The target was phosphoglycerate mutase from Candidatus Daviesbacteria.

Target sequence: MTGEKVREMSNLVIVRHGEYGRDMRLNAKGRDQMYNMAEILQGVLARKNTAHILSSTAPRALDSAKILSEILNVPIEEHELLWSESGHPEDLDGAYGPIKSLQEKADLGIVVTHLEYAESLPPFLLEKEFNKFASSREVRKGEGVLLDYRREILIYLK

Starting minibinder sequence: MIDDFDDDYNYLYYDEDENTLYLRFKNGSEAYIDVADGSLEESLEYLDILGVDPSDTIIKIIRR

Computed backbone of the complex, before any changes:
Amino acid sequence: MTGEKVREMSNLVIVRHGEYGRDMRLNAKGRDQMYNMAEILQGVLARKNTAHILSSTAPRALDSAKILSEILNVPIEEHELLWSESGHPEDLDGAYGPIKSLQEKADLGIVVTHLEYAESLPPFLLEKEFNKFASSREVRKGEGVLLDYRREILIYLK
Amino acid sequence: MIDDFDDDYNYLYYDEDENTLYLRFKNGSEAYIDVADGSLEESLEYLDILGVDPSDTIIKIIRR
């Protein structure tokens, strides 16, 4: 039997964590940002069989992911490769590893991460998966980018 | 042109200067999508991706 799996994922959403305070935890604005994002993602999820969240290990990212997880009823997997406090987007291949694995087992993937990856992963993935070029665009806290694998496009969620 | 949003509807409109389809959700959140021509067919495809009901959405083609 061929063990080669076809990509199961139809959508990947990359989310930059919400606003946070001096305790490095989401503040009220950040929580509201994640509530709004969860509401958008409920629509995306409504047509999906399975969904899974990958989260950076940073407290602000985990706080954000937990709000999404609770509202959407979707499990979280933590990955240090999805960035921490070092603020360096250079290891896109490393961050891609967990995402590539998720592509084989979830219809909707949600990645909760930081500025560097939220802005650089979407165009990287378009090029990696489809040999398409896209410019990086600004992604503010609490915002996200949806990649549709079937149409090979990016949708920005603010 | 879209000055008065009704919270019972989503609003979808096309900005031809930017080749961008703009969606305002009922809750006030926003999405924008790079598109080829902003056709009704493309618009319906993007609503489907986002799980947005077309019967709850006012679709406008807005030219500048």

Every structure and outcome described here came from computational prediction, and none was measured in an assay.

## Design 1: S29W

The starting minibinder served as the template, the best design so far, against which a mutation was judged. S29W enlarged a residue in its third strand, where serine lay against I40 of a target helix. The variant was predicted to bind more weakly than the template and was set aside.

The tryptophan formed a hydrogen bond to target N36 and packed against N36, I40 and K158, but binder Y32 lost its packing on target Y156. Accommodating the large ring may have disturbed the rest of the strand.

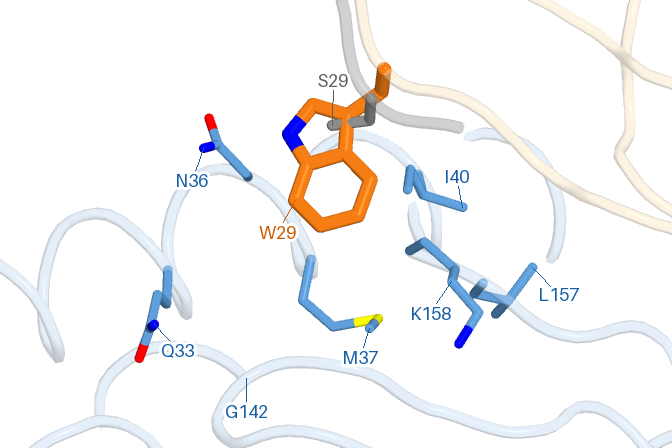
S29W is shown near target N36, I40 and K158, with the old side chain in gray, the new one in orange and target residues in blue. In every panel, a dashed line is a polar contact in that particular model; only those that persist from model to model count as bonds in the text.

## Design 2: I49S

I49, in the binder's first helix, nestled among target L146, D148, R151 and I155. With the mutation I49S, predicted binding was greatly diminished, and the template was retained.

The variant could not be placed on the target with confidence. Serine is small and polar, and it probably left uncovered the nonpolar surface of L146 and I155 that isoleucine had shielded from water.

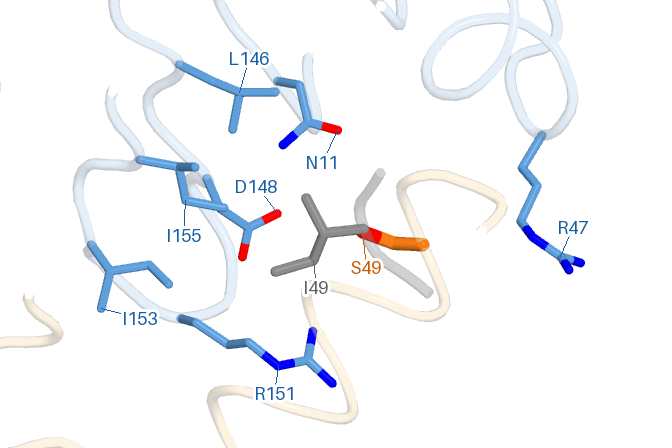
I49S is laid onto the earlier design's pose, near target L146, D148, R151 and I155.

## Design 3: Y32E

Binder Y32, in the third strand, rested on target R137, Y156 and K158, and its backbone was hydrogen-bonded to that of Y156. After Y32E, the computed affinity was higher, and this design became the template.

Glutamate kept the backbone pairing and the packing on K158 while adding salt bridges to R137 and K158. A carboxylate apparently made good use of these positively charged neighbors, whose charge the neutral tyrosine could not balance.

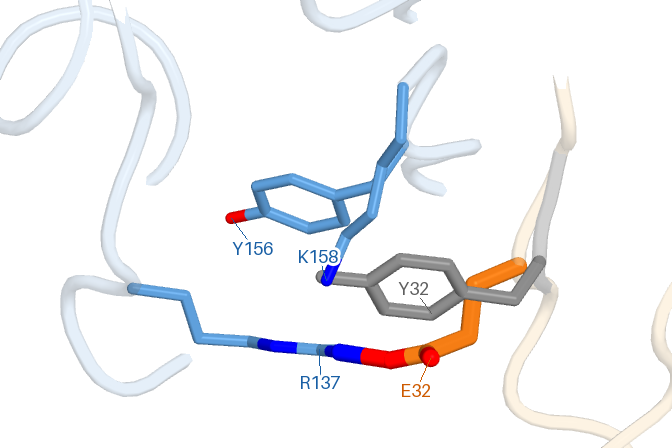
Y32E is shown with target R137, Y156 and K158.

## Design 4: E32W+E45D

E32W replaced the glutamate that bridged target R137 and K158, while E45D shortened a residue of the first helix that both packed and formed a salt bridge with target R151. The predicted verdict was a roughly equivalent binder, so the template did not change.

W32 gave up the salt bridges but spread across R137, Y156 and K158, with the backbone pairing intact. D45 engaged R151 much as glutamate had. The broad ring may have made up for the lost charge pairing, or the two mutations may have offset each other.

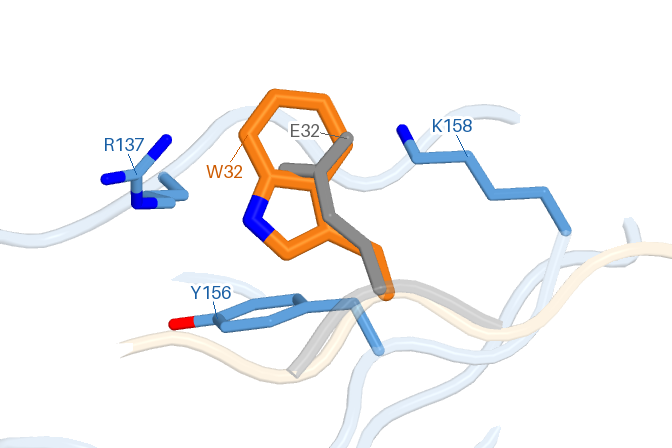
E32W is shown with target R137, Y156 and K158.

## Design 5: A31W+I49V

Binder A31, in the third strand, only grazed target I155, Y156 and L157, while I49 packed against L146, D148, R151 and I155. The A31W+I49V variant was expected to bind far more weakly than the template and was discarded.

No reliable binding arrangement emerged. Tryptophan may have crowded the paired strands, and valine, one carbon shorter than isoleucine, may have filled its site less well. Since the mutations came together, neither could be singled out.

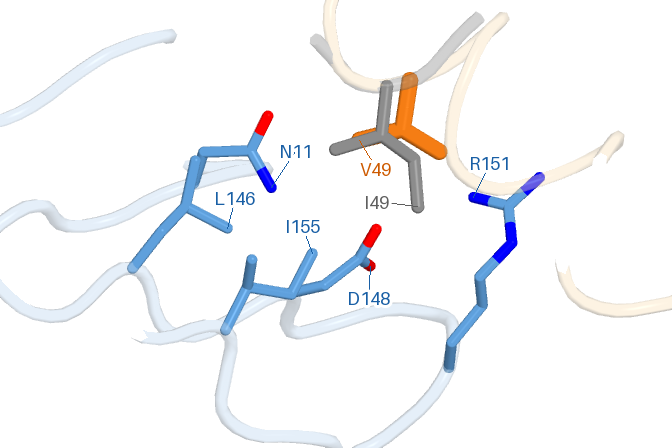
I49V is shown near target L146, D148, R151 and I155.

## Design 6: I49D

I49D put a negative charge where the binder's isoleucine met target L146, D148, R151 and I155. Modelled binding of the mutant was sharply reduced, and the template stood.

The position of the binder on the target again became uncertain. Although R151 offered a possible partner, aspartate would also have faced the like charge of D148 and the nonpolar L146 and I155. As with serine, the loss of hydrophobic contact was a likely cost.

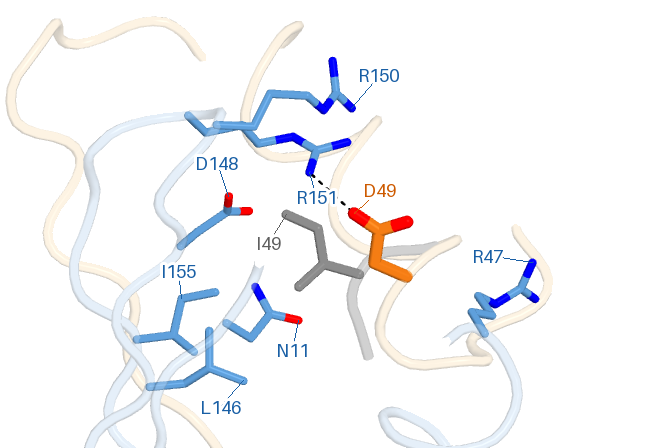
I49D is shown near target L146, D148, R151 and I155.

## Design 7: F25R

F25, in the binder's second strand, packed against target I40. After F25R, the predicted affinity was much lower, and the mutation was dropped.

Arginine merely brushed target I40 and G43 and formed no salt bridge. A flexible, charged side chain seemed a poor substitute for a flat hydrophobic ring on this part of the target helix.

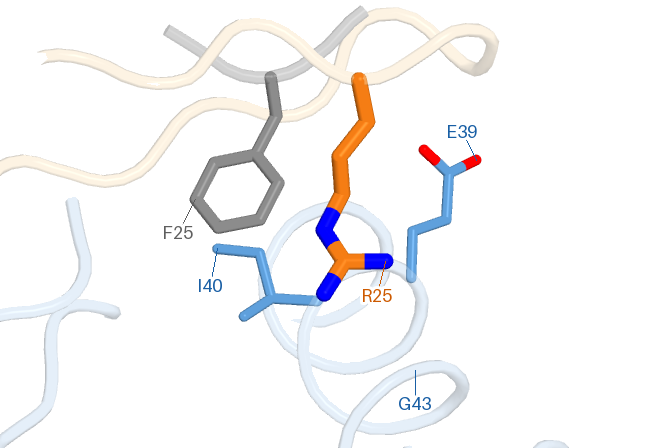
F25R is shown with target E39, I40 and G43.

## Design 8: Y46T

Y46, in the binder's first helix, leaned on target I155 in the template. For Y46T, the computed verdict was an improved binder, and the new template carried Y32E+Y46T.

Threonine made no persistent contact with the target, but binder E42 gained a salt bridge to target R151. The benefit was therefore probably indirect: removing the bulky ring may have let the helix settle more favorably beside R151.

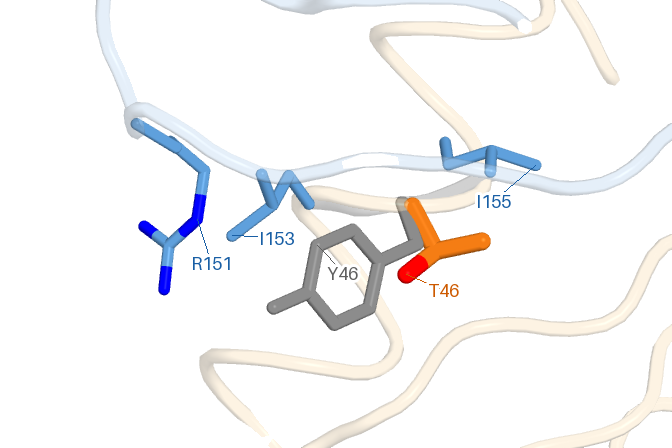
Y46T is shown with target R151, I153 and I155.

## Design 9: D3E+I49M

D3 lay in a binder loop with no lasting target contact, and I49 now packed against target L146, D148 and I155. The D3E+I49M variant was predicted to show weaker binding than the template and was not kept.

E3 also stayed clear of the target, and M49 retained only the packing on L146. Binder T46 gained a hydrogen bond to target R151, and binder D48 gained one involving the backbone to target R47. Reduced packing at position 49 was a plausible cause, though this design alone could not separate the mutations.

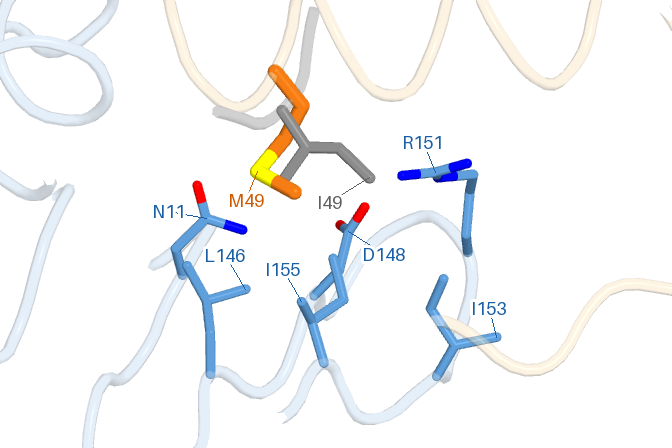
I49M is shown near target L146, D148 and I155.

## Design 10: E42D+I49T

E42D shortened the helix residue that formed a salt bridge with target R151, and I49T replaced the isoleucine lying on target L146, D148 and I155. Predicted binding of the double mutant was diminished, leaving the template in place.

D42 preserved the salt bridge. T49 packed on L146 and formed a hydrogen bond to D148 but lost I155, while binder T46 gained a hydrogen bond to R151. The new polar contacts may not have repaid the lost hydrophobic packing, although E42D could also have contributed.

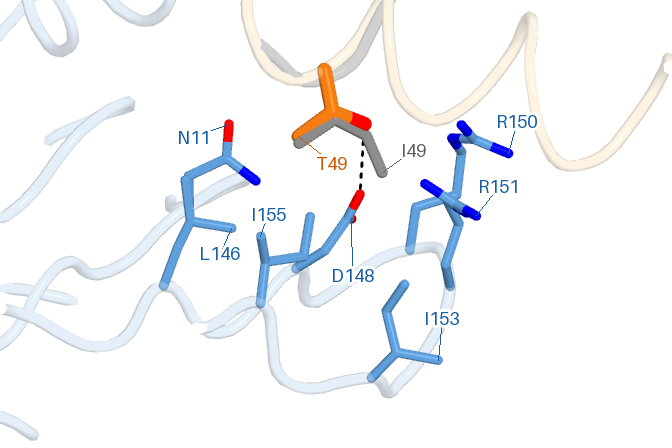
I49T is shown near target L146, D148 and I155.

## Design 11: I49M

I49M was next made alone, again replacing the binder's isoleucine against target L146, D148 and I155. After this mutation the computed affinity was lower, and the template was unchanged.

As in design 9, methionine packed only on L146, and binder T46 gained a hydrogen bond to target R151. I49M was thus sufficient for a predicted loss without D3E. In this template, the flexible, unbranched chain apparently fitted less snugly than isoleucine.

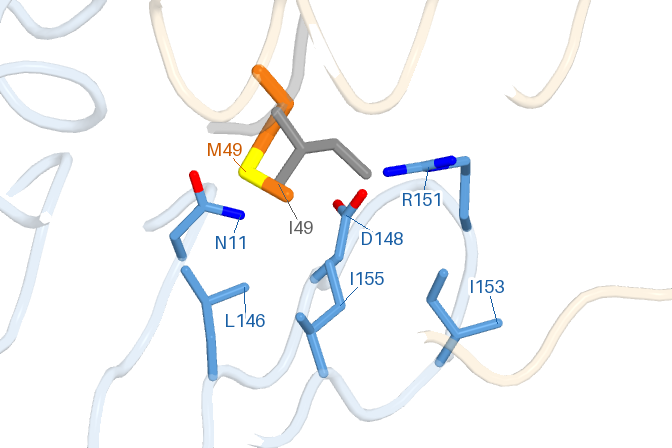
The single mutation I49M is shown near target L146, D148 and I155.

## Design 12: G38L+I49M

G38L added a side chain to a binder loop position that had no stable target contact, and I49M again replaced the isoleucine on target L146, D148 and I155. The prediction was an improved binder, and both mutations entered the template.

L38 packed against target R151 and I153, and M49 against N11, L146 and D148. Binder N27 gained a hydrogen bond to the backbone of target N36, and binder D48 gained a backbone hydrogen bond with target R47. Binder E42 traded its salt bridge with R151 for packing, binder E45 stopped packing on R151, and binder D34 lost its salt bridge to target R137.

Because I49M alone had been unfavorable on the same template, the comparison credited G38L. Leucine probably supplied a new hydrophobic anchor, and it may also have helped methionine find a better seat. Whether L38 would have fared as well with I49 was not tested.

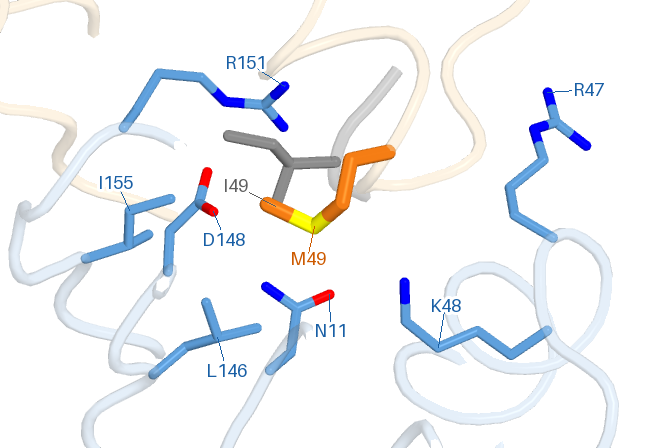
I49M, in the design that also carried G38L, is shown near target N11, L146 and D148.

## Design 13: D34M

Binder D34, in the third strand, now made only glancing contact with target I153 and L154. The D34M variant was expected to bind far more weakly than the template and was rejected.

M34 packed on target R137 and Y156 and paired its backbone with L154. Binder E42 gained a backbone hydrogen bond with target R151, E45 a salt bridge to target R150, and M49 packing on target I155. However, L38 lost its hold on R151 and I153, and E42 no longer packed on R151. Dislodging the leucine, along with removing a negative charge near R137, may have outweighed the gains, though the contacts did not clearly explain so large a drop.

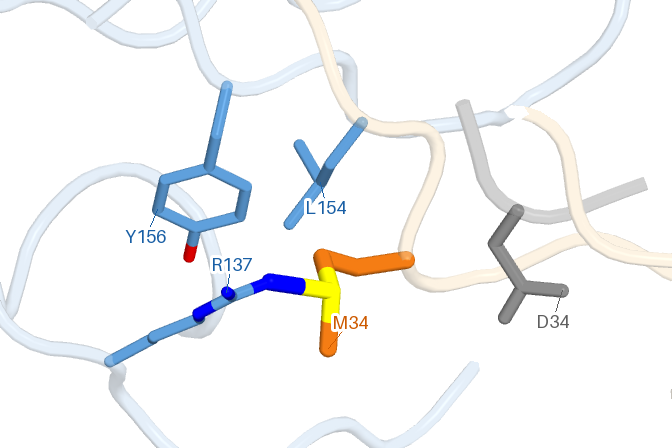
D34M is shown with target R137, L154 and Y156.

## Design 14: T46W

T46, in the binder's first helix, lay in light contact with target D148, R151, I153 and I155. With T46W, modelled binding was severely diminished, and the template was retained.

No dependable pose was found. The result agreed with the earlier preference for threonine over tyrosine, suggesting that there was too little room for a large ring between this helix and the target.

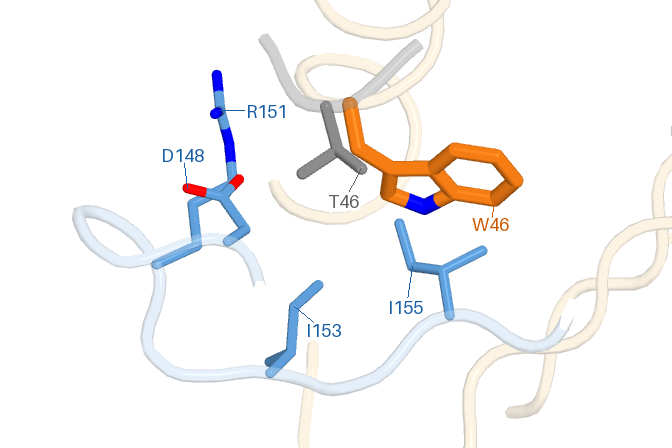
T46W is shown near target D148, R151, I153 and I155.

## Design 15: N27Q+T46Y

N27, in a binder loop, packed on target N36 and E39 and formed hydrogen bonds to E39 and the N36 backbone. T46 skimmed target D148, R151, I153 and I155. After N27Q+T46Y, the predicted affinity was far lower, and neither mutation was adopted.

The binder's placement was again unreliable. The longer glutamine may have spoiled the hydrogen-bond geometry, and the restored tyrosine may have crowded the interface, but their separate effects remained unknown.

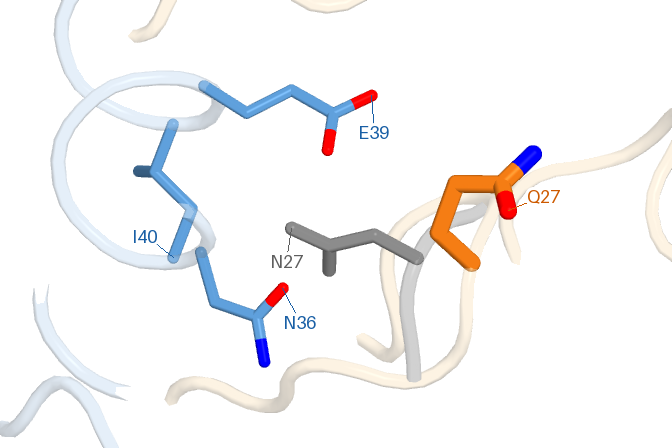
N27Q is laid onto the earlier design's pose, near target N36, E39 and I40.

## Design 16: F25V

F25V replaced the ring in the binder's second strand that rested on target I40. The computed verdict was a greatly impaired binder, and the template stayed as it was.

Valine made no sustained target contact, and the binder adopted a different pose. Together with F25R, this suggested that position 25 needed both nonpolar character and enough reach to meet I40.

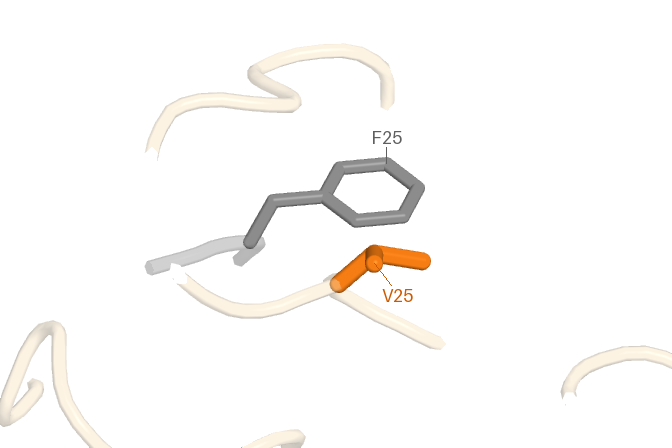
F25V is shown with the old binder laid onto the new pose, where no target residue is close enough to be drawn.

## What the predictions favored

The best was design 12, carrying Y32E+G38L+Y46T+I49M. It had a confidently modelled interface and was predicted to bind far better than the starting minibinder.

Final sequence: MIDDFDDDYNYLYYDEDENTLYLRFKNGSEAEIDVADLSLEESLETLDMLGVDPSDTIIKIIRR

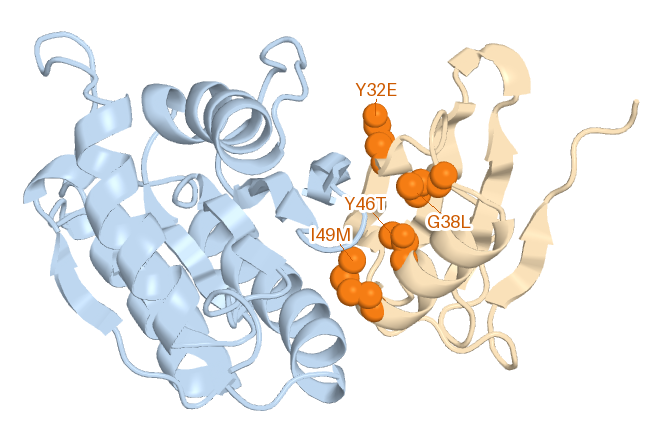
The final complex is shown with the target in pale blue, the binder in pale orange and the side chains that differ from the start as orange spheres.

The predictions favored a binder strand paired with the target's last strand, through the backbones of binder E30 and E32, with binder I33 resting on target I155. At position 32, glutamate between target R137 and K158 outperformed tyrosine, although tryptophan matched it when accompanied by E45D. Against the target helix, the preferred residues were phenylalanine at 25 and a small serine at 29, both on I40, with N27 bonding to N36 and E39.

On the other side of the interface, the models favored leucine at binder position 38 against target R151 and I153, a compact threonine at 46, and a sizable hydrophobic residue at 49 against target L146. Isoleucine suited position 49 better than methionine when 38 was glycine, and methionine was carried forward only alongside L38. Acidic binder residues at 45 and 48 paired with target R151 and R47.

The predictions argued against small polar or acidic residues at 49, arginine or valine at 25, large rings at 29 and 46, and methionine in place of D34. Added contacts were a poor guide when they came at the expense of existing packing.